# Side-chain swaps in an antibody against a RelE/ParE family toxin

The target is a bacterial type II toxin-antitoxin system RelE/ParE family toxin.

Target sequence: MKVLWHGEARAEANAATAFYNEKQPGLAQRFLDDLEEALRRIRRHPQAYRQMDGEIRKCRVAHFPYGVIYRVRPDFIEVIAVMHLRRSPGYWEQRA

Starting antibody Fv, with VH and VL each numbered sequentially: VH: QITLKESGPTLVKPTQTLTLTCTFSGFSLSTDDVEVSWIRQPPGKALEWLASIEDEYSKVYNPSLKSRLTVTKDTSKNQVVLTMTNMDPVDTATYYCAREIHGNFAYWGQGTLVTVSS VL: DIQMTQSPSSLSTSVGDRVTITCRASQDIANELAWYQQKPGKAPKLLIYWASKLQSGVASRFSGSGSGTDFTFTISSLQPEDVATYFCQQTFLKPYTFGQGTKLEIK

Predicted starting complex, target first:
């Protein structure tokens, strides 16, 4: 099942990567590895986080205060945001 | 009123497996988005974070202890369970469960002292 | 791992004195720092989060400041009930790590 990224979600992932790259050598790569693992978990079990039918779900980026905000579509997984968890949910609702 | 309580054995022999249970009151693990951590404190020493669990697929372990730790969530019993294998006298500590909110721990159990000796 | 180094390791001072404890992180952790009070036989009590935010129900004589790598915890006027060990914790990245603590006593 393929993954489709909203442009703003990709921009958020890129911004997080740049932030961690500034903090410590190797930290950006650790963030990217954990983000990819979160995406693998979503692809392996797209409905494991399903609390409501077809509604928006969150998968944690391990070790980091980020979540992948996504929705399962019939033929693909839609990544709506890569959200820092101190932010209010809902800023990405217009993307949905 | 949110409360957490640790339960399990207080004396364990070297090499045995420790199983600790954290029981929650005042919220539901099945309906609330709650992250729980296990933290230990050897007598007179610093706190050491052991593991966090948000759900079955979102678990993080202290890398120094990763091969020995398992954390699970039993939402039907409103519990989080920690298992630690191959206990050694250096693992003697007070073990706490705590509710995590963005890495901050405002809600703690009372703690349970686990002594590892022959 | 991010290492947290506290100073001093112990402190003995008088009621009414200003108390200052410092905590240094081994890397930039922005404002992601918490301070705890722990009395013997008790679980830690959260006092300060995000470096400077006072936890609900905590006395206003407690405060925190700093960002990046250097952080300060202050008791403006020491009270008898403030005898405890105080810890910092980085909340920036797992594994979470704690300072070794500062034992505060009254002369």
């Amino acid at each position: 099942m393929k993954v489709l990224w909203h442009g703003e979600a990709r921009a958020e992932a890129n911004a997080a990567t740049a932030f961690y790259n500034e903090k410590q050598p190797g930290l950006a790569q650790r963030f990217l590895d954990d983000l990819e693992e979160a995406l693998r978990r979503i692809r392996r079990h797209p409905q494991a986080y399903r609390q409501m039918d077809g509604e928006i779900r969150k998968c944690r980026v391990a070790h980091f205060p980020y979540g992948v905000i996504y929705r399962v579509r019939p033929d693909f997984i839609e990544v709506i945001a890569v959200m820092h968890l101190r932010r209010s949910p809902g800023y990405w609702e217009q993307r949905a | 009123q949110i409360t957490l309580k640790e339960s399990g054995p207080t004396l364990v022999k070297p090499t045995q497996t420790l199983t600790l249970t954290c029981t929650f009151s005042g919220f539901s693990l099945s309906t609330d988005d709650v992250e729980v951590s296990w933290i230990r404190q050897p007598p007179g020493k610093a706190l050491e974070w052991l593991a966090s669990i948000e759900d079955e697929y979102s678990k993080v372990y202290n890398p120094s202890l990763k091969s020995r730790l398992t954390v699970t969530k039993d939402t039907s019993k409103n519990q989080v369970v920690l298992t630690m294998t191959n206990m050694d006298p250096v693992d003697t500590a007070t073990y706490y469960c705590a509710r995590e909110i963005h890495g901050n721990f405002a809600y703690w159990g009372q703690g349970t002292l686990v002594t590892v000796s022959s | 791992d991010i290492q947290m180094t506290q100073s001093p390791s112990s402190l003995s001072t008088s009621v009414g004195d200003r108390v200052t404890i410092t905590c240094r992180a081994s890397q930039d952790i922005a404002n992601e720092l918490a301070w705890y009070q722990q009395k013997p036989g008790k679980a830690p009590k959260l006092l300060i989060y995000w470096a400077s935010k006072l936890q609900s129900g905590v006395a206003s004589r407690f405060s925190g400041s700093g960002s990046g790598t250097d952080f300060t915890f202050t008791i403006s006027s020491l009270q008898p009930e403030d005898v405890a060990t105080y810890f910092c914790q980085q909340t920036f990245l797992k594994p979470y790590t704690f300072g070794q603590g500062t034992k505060l006593e009254i002369k």

All structures and binding outcomes described here come from computational prediction rather than measurement.

## Trial 1

What does VH V60T + VL K94E do to the starting design?

Prediction: The variant is expected to be a much weaker binder, so the start remains the current lead. VH V60 rests against target A62 and H63, while VL K94 touches H63 and shares a backbone hydrogen bond with it. Glutamate might seem better suited than lysine to nearby target R60, but the variant has no reliable placement, and neither swap can be blamed alone.

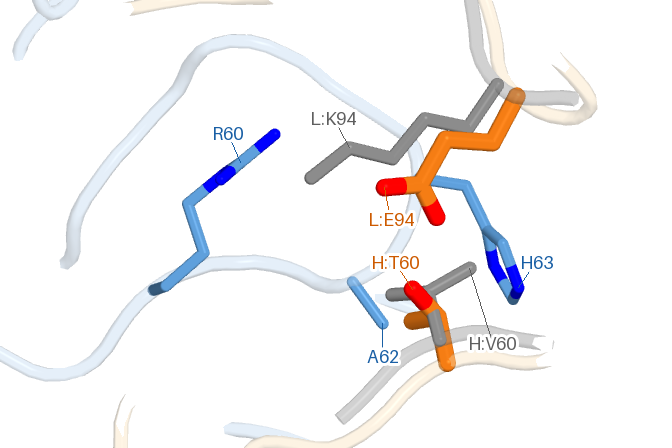
VL K94E and VH V60T near target R60, A62 and H63, with old side chains gray, new ones orange and target residues blue. In every panel, a dashed line is a polar contact in that particular model; the text goes by what most predictions agree on, which may be fewer bonds.

## Trial 2

How does VL K94R fare?

Prediction: Binding is expected to be about the same, and the swap is not kept. Arginine preserves the contacts with target H63 and adds a hydrogen bond to the backbone of target A62, but still puts a positive charge near target R60.

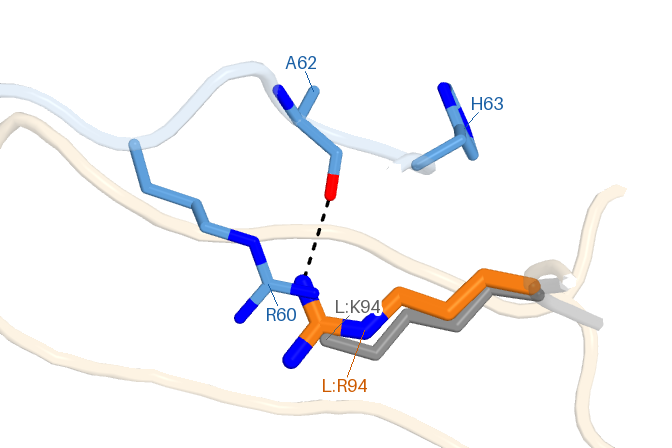
VL K94R beside target R60, A62 and H63.

## Trial 3

What follows from VH S58D + VL K94T?

Prediction: Far weaker binding is expected, leaving the current lead unchanged. VH S58 hydrogen-bonds to target R41, and VL K94 lies against target H63. The shorter, branched threonine may fit that histidine poorly, though the modelled complex is too uncertain to tell.

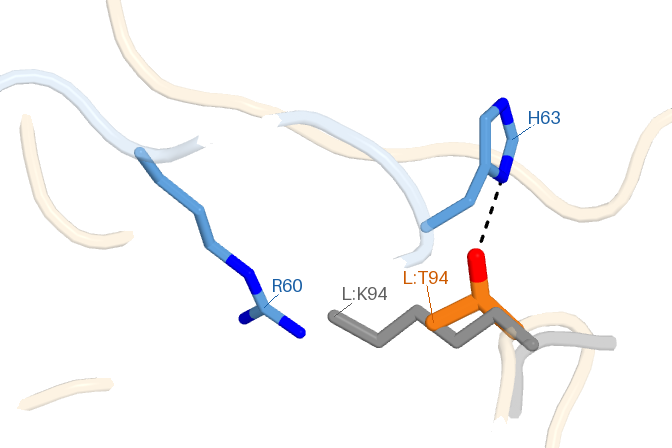
VL K94T with target R60 and H63.

## Trial 4

What is the effect of VH D33T + VL D28S?

Prediction: This pair is expected to make a much weaker binder and is dropped. VH D33 forms a salt bridge with target K58, as VL D28 does with target K23. Neutral hydroxyls cannot replace those charge pairs, which may explain why no dependable binding arrangement emerges.

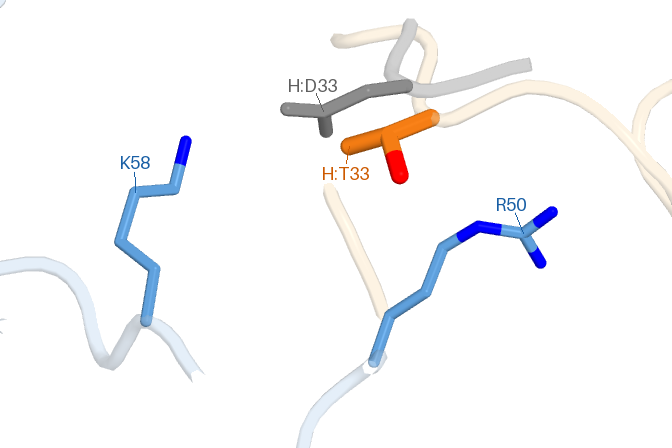
VH D33T near target R50 and K58.

## Trial 5

How does VL F92N + VL L93Q compare with the current lead?

Prediction: A far weaker binder is expected, so the current lead stays. VL F92 nestles among target F19, Y20, K23 and L27, and VL L93 meets target H63 and F64. Polar amides probably suit this largely hydrophobic surface poorly, although their own contacts cannot be assigned.

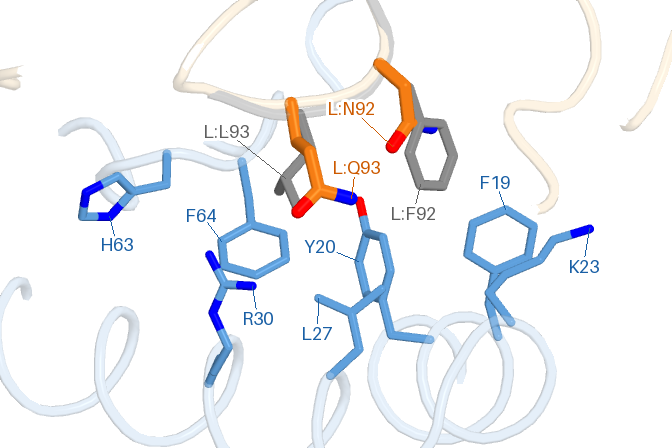
VL F92N + VL L93Q, overlaid on the earlier design's pose, with target F19, Y20, K23, L27, R30, H63 and F64.

## Trial 6

What happens with VH E54N + VL W50A?

Prediction: The variant is expected to be a stronger binder and becomes the current lead. VH E54 had salt bridges to target K58 and R60, whereas asparagine simply rests against R60. Alanine gives up the packing of VL W50 against target R86, and VL N31 loses its hydrogen bond to that arginine. These losses do not explain the gain, and neither swap can be credited alone.

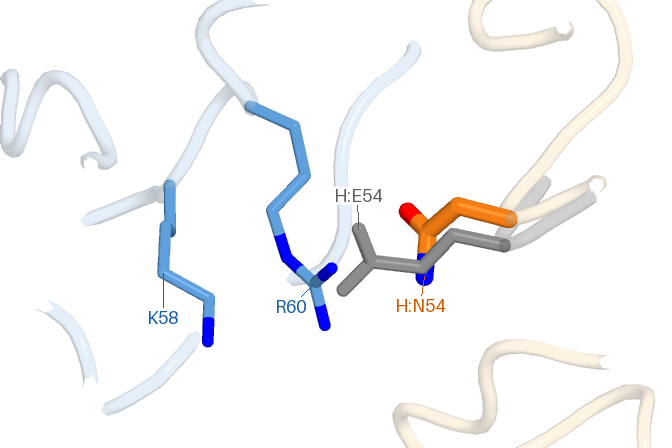
VH E54N beside target K58 and R60.

## Trial 7

What does VH S58L change?

Prediction: Stronger binding is expected, and the swap joins the current lead. The serine only grazes target R41, Y49 and R60, while leucine packs against target R41, R60 and A62. Its larger nonpolar side chain plausibly fills space beside the alanine and the arginines' hydrocarbon stems. Elsewhere, VL E32 gains a hydrogen bond to target H84, and VH H102 stops packing against target L85.

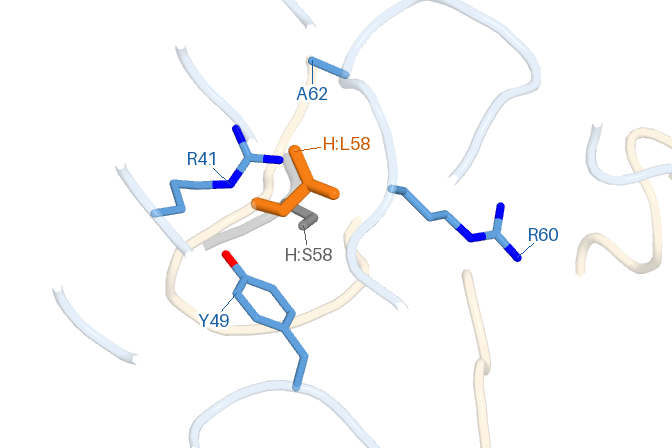
VH S58L among target R41, Y49, R60 and A62.

## Trial 8

Where does VL D28E + VL K94H leave binding?

Prediction: It is expected to be much weaker, and both swaps are discarded. Glutamate keeps the charge that pairs VL D28 with target K23 but reaches farther, while histidine puts a ring where VL K94 meets target H63. Shape may matter at either site, but the variant cannot be placed reliably.

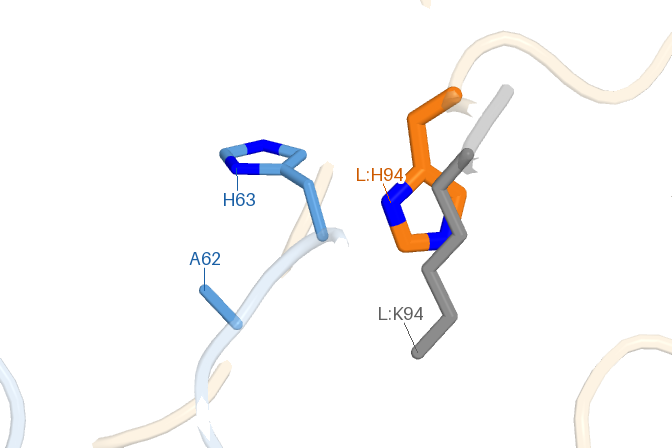
VL K94H with target A62 and H63.

## Trial 9

What comes of VH E35P + VH H102F?

Prediction: A much weaker binder is expected, and the current lead holds. VH E35 forms a salt bridge with target R60, while VH H102 hydrogen-bonds to the backbone of target L85 and touches target R86. Neither new side chain can make those polar bonds, and proline may also distort the antibody backbone. The resulting complex is uncertain.

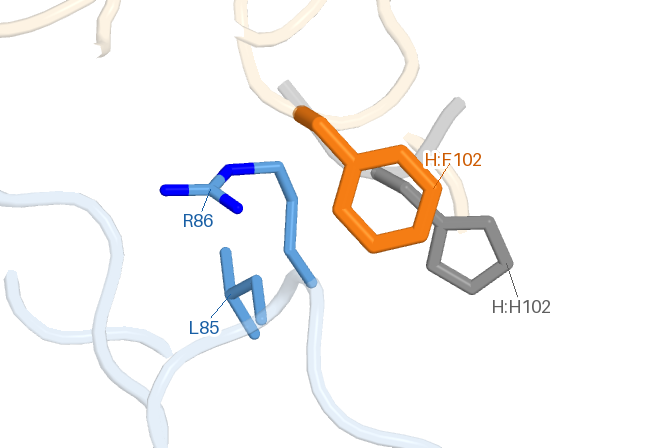
VH H102F, overlaid on the earlier design's pose, with target L85 and R86.

## Trial 10

How does the design respond to VL D28Q + VL L93Y?

Prediction: It is expected to bind far more weakly, so neither swap is kept. Glutamine removes the charge facing target K23, and tyrosine may crowd the spot where leucine meets target H63 and F64. With no trustworthy placement, either explanation remains possible.

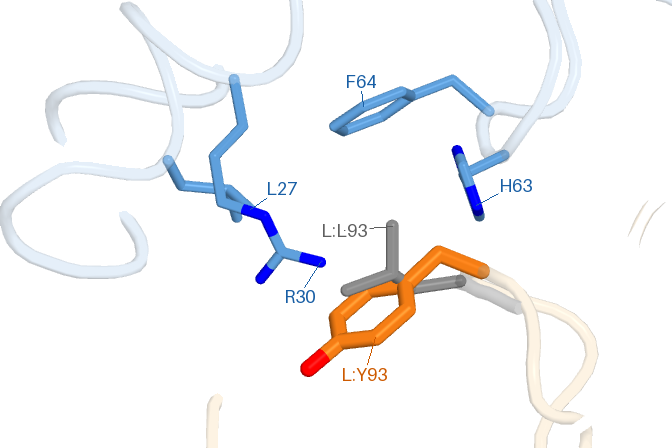
VL L93Y, superimposed on the earlier design's pose, with target L27, R30, H63 and F64.

## Trial 11

What does VL E32M do?

Prediction: This single swap is expected to give a much weaker binder and is set aside. The glutamate hydrogen-bonds to target H84 and forms a salt bridge with target R86. With neutral methionine, no convincing complex emerges, suggesting that this site needs the polar, charged group.

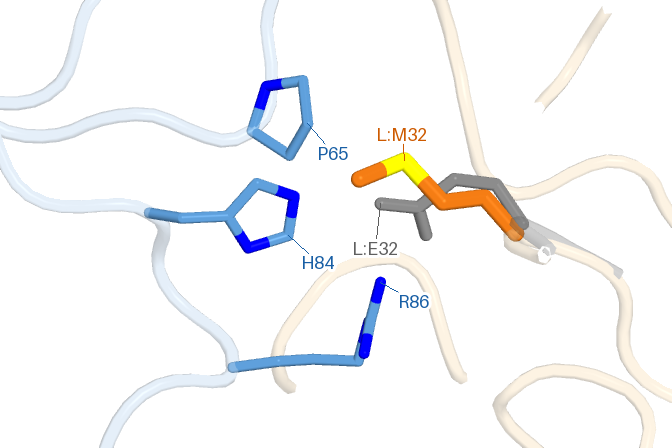
VL E32M, overlaid on the earlier design's pose, with target P65, H84 and R86.

## Trial 12

How does VL N31D + VL A50W fare?

Prediction: A stronger binder is expected, and it becomes the current lead. Going into this trial, VL N31 again hydrogen-bonds to target R86, and VL A50 touches that residue. Aspartate turns the hydrogen bond into a salt bridge, and the restored tryptophan offers the arginine a broad aromatic face. Either or both may help. Meanwhile, VH H102 shifts its packing from target R86 to L85, and hydrogen bonds are lost from the VH S30 backbone to target R50 and from VL E32 to target H84.

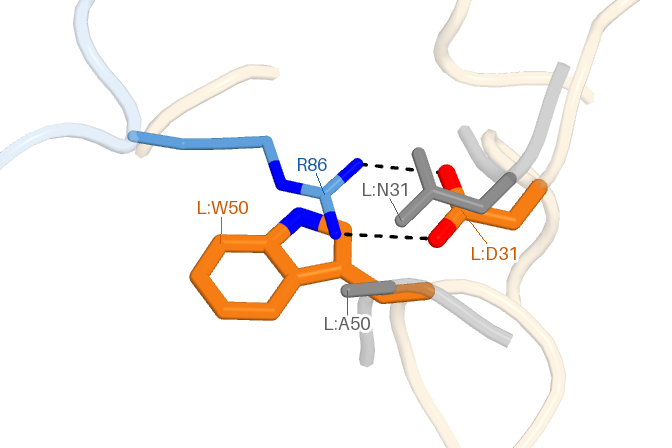
VL N31D + VL A50W around target R86.

## Trial 13

What is the result of VH Y57K?

Prediction: Weaker binding is expected, so tyrosine stays. It lies against target H45 and A48, whereas the flexible lysine finds no lasting contact. VH H102 regains its packing against target R86, apparently without compensating.

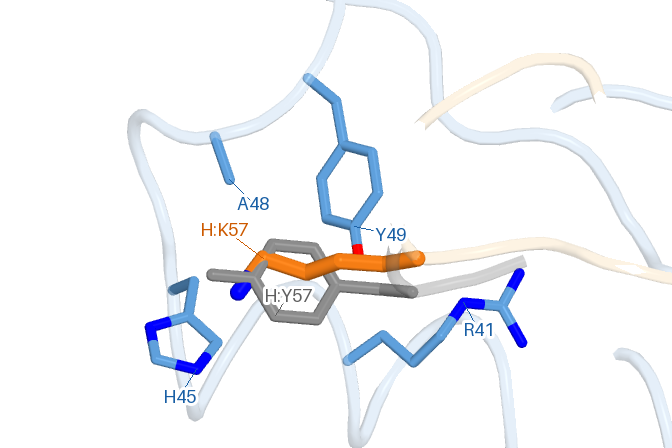
VH Y57K near target R41, H45, A48 and Y49.

## Trial 14

What about VH Y57R?

Prediction: This variant is also expected to be a weaker binder and is not kept. Arginine still touches target H45 and A48, so lost contacts do not explain the decline. Together with the lysine result, it suggests that the site prefers a neutral aromatic ring to a flexible cation.

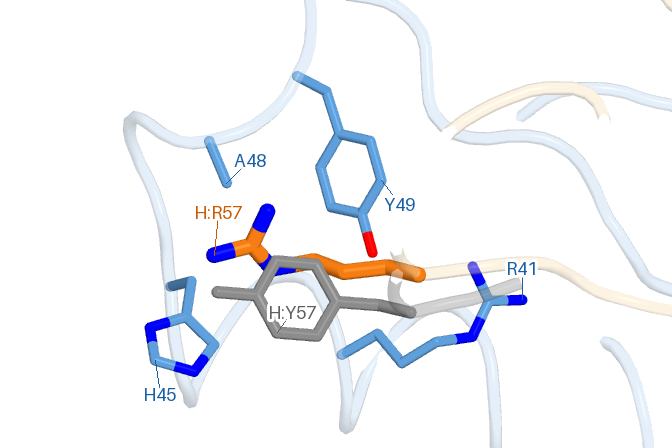
VH Y57R near target R41, H45, A48 and Y49.

## Trial 15

How does VL K94L compare with the current lead?

Prediction: It is expected to be a much weaker binder, so lysine remains. Leucine retains both the packing and the backbone hydrogen bond with target H63, and VL L93 even gains contact with target L27. The contacts leave the drop unexplained, though the earlier tolerance of arginine hints that a long, positive side chain matters.

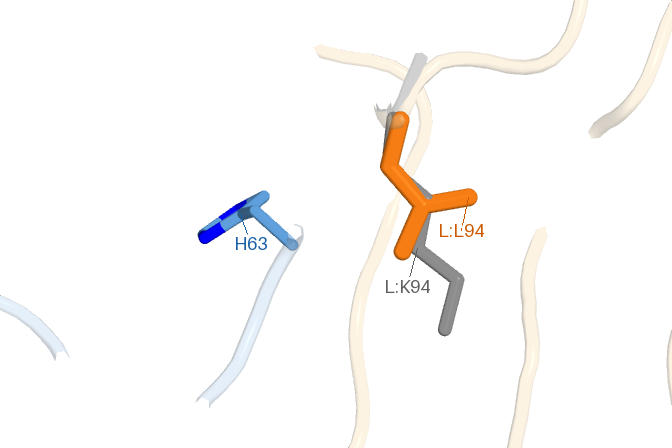
VL K94L beside target H63.

## Trial 16

What happens with VL W50P + VL F92Y?

Prediction: Much weaker binding is expected, and the current lead is unchanged. Proline still touches target R86, but tyrosine keeps only target Y20, losing F19, K23 and L27. VL L93 also loses target H63, and VL K94 nears the like charge of target R60, although VH V60 and VH H102 gain packing against target A62 and R86, respectively. The added hydroxyl may fit the hydrophobic patch poorly, or proline may reshape its own loop.

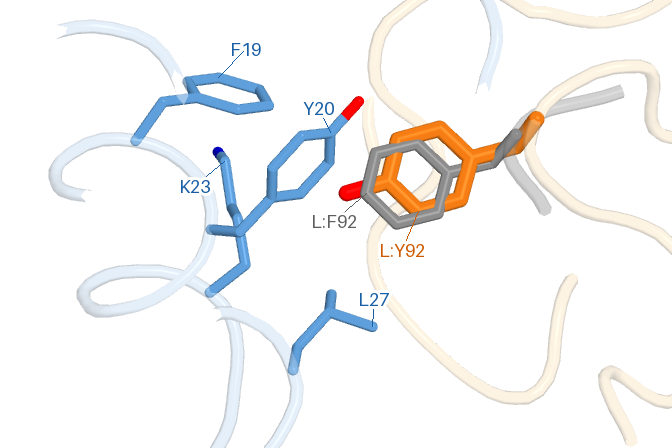
VL F92Y with target F19, Y20, K23 and L27.

## Trial 17

What follows from VL D28G + VL D31S?

Prediction: The pair is expected to produce a far weaker binder and is not carried forward. VL D28 and VL D31 form salt bridges with target K23 and R86, respectively. Losing those charges is a plausible cause, though the variant's position on the target is unresolved.

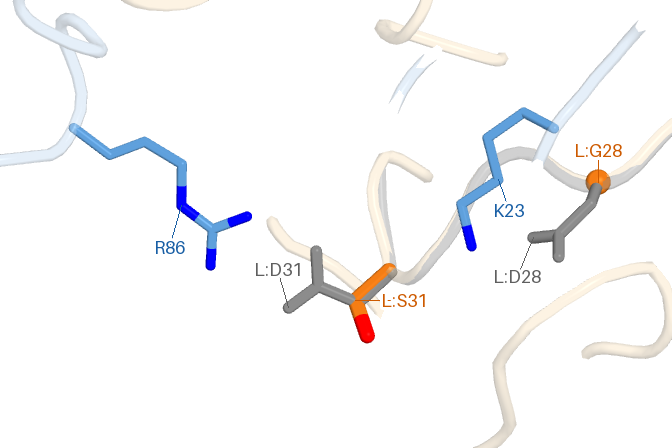
VL D28G + VL D31S, superimposed on the earlier design's pose, with target K23 and R86.

## What does this target want from a binder?

The best design comes from trial 12 and is expected to be a much stronger binder than the start. It carries VH E54N + VH S58L + VL N31D, with VL W50 restored.

Final sequence: VH: QITLKESGPTLVKPTQTLTLTCTFSGFSLSTDDVEVSWIRQPPGKALEWLASINDEYLKVYNPSLKSRLTVTKDTSKNQVVLTMTNMDPVDTATYYCAREIHGNFAYWGQGTLVTVSS VL: DIQMTQSPSSLSTSVGDRVTITCRASQDIADELAWYQQKPGKAPKLLIYWASKLQSGVASRFSGSGSGTDFTFTISSLQPEDVATYFCQQTFLKPYTFGQGTKLEIK

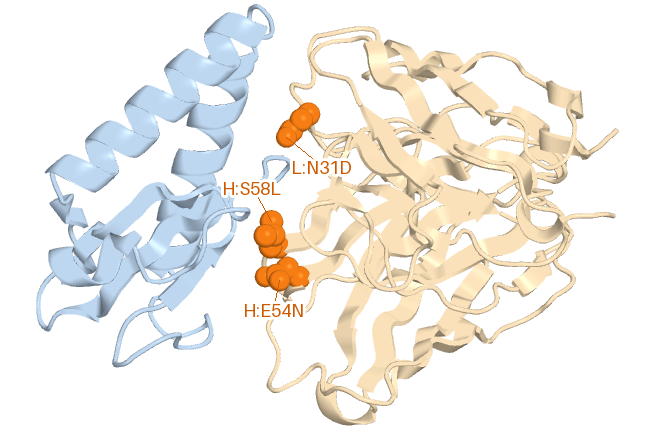
The whole final complex, with the target pale blue, the binder pale orange and side chains that differ from the start as orange spheres.

The predictions favor acidic side chains facing the target's basic ones: VH D33 at target K58 and R60, VH E35 at R60, VL D28 at target K23, and VL D31 and E32 at target R86. Not every acid is needed, since VH 54 accepts asparagine.

They also favor nonpolar or aromatic packing: VH L58 against target R41, R60 and A62, VH Y57 against target H45 and A48, VL F92 in the patch around target F19 and Y20, VL L93 against target H63 and F64, and VL W50 against target R86. VH H102 supplies a hydrogen bond to the backbone of target L85, and VL 94 does best with lysine or arginine beside target H63.

The swaps most clearly disfavored are methionine at VL 32, leucine at VL 94 and a positive side chain at VH 57. Paired swaps also argue, less directly, against removing the other retained acids, making VL 92 and 93 more polar, or introducing proline at VH 35 or VL 50.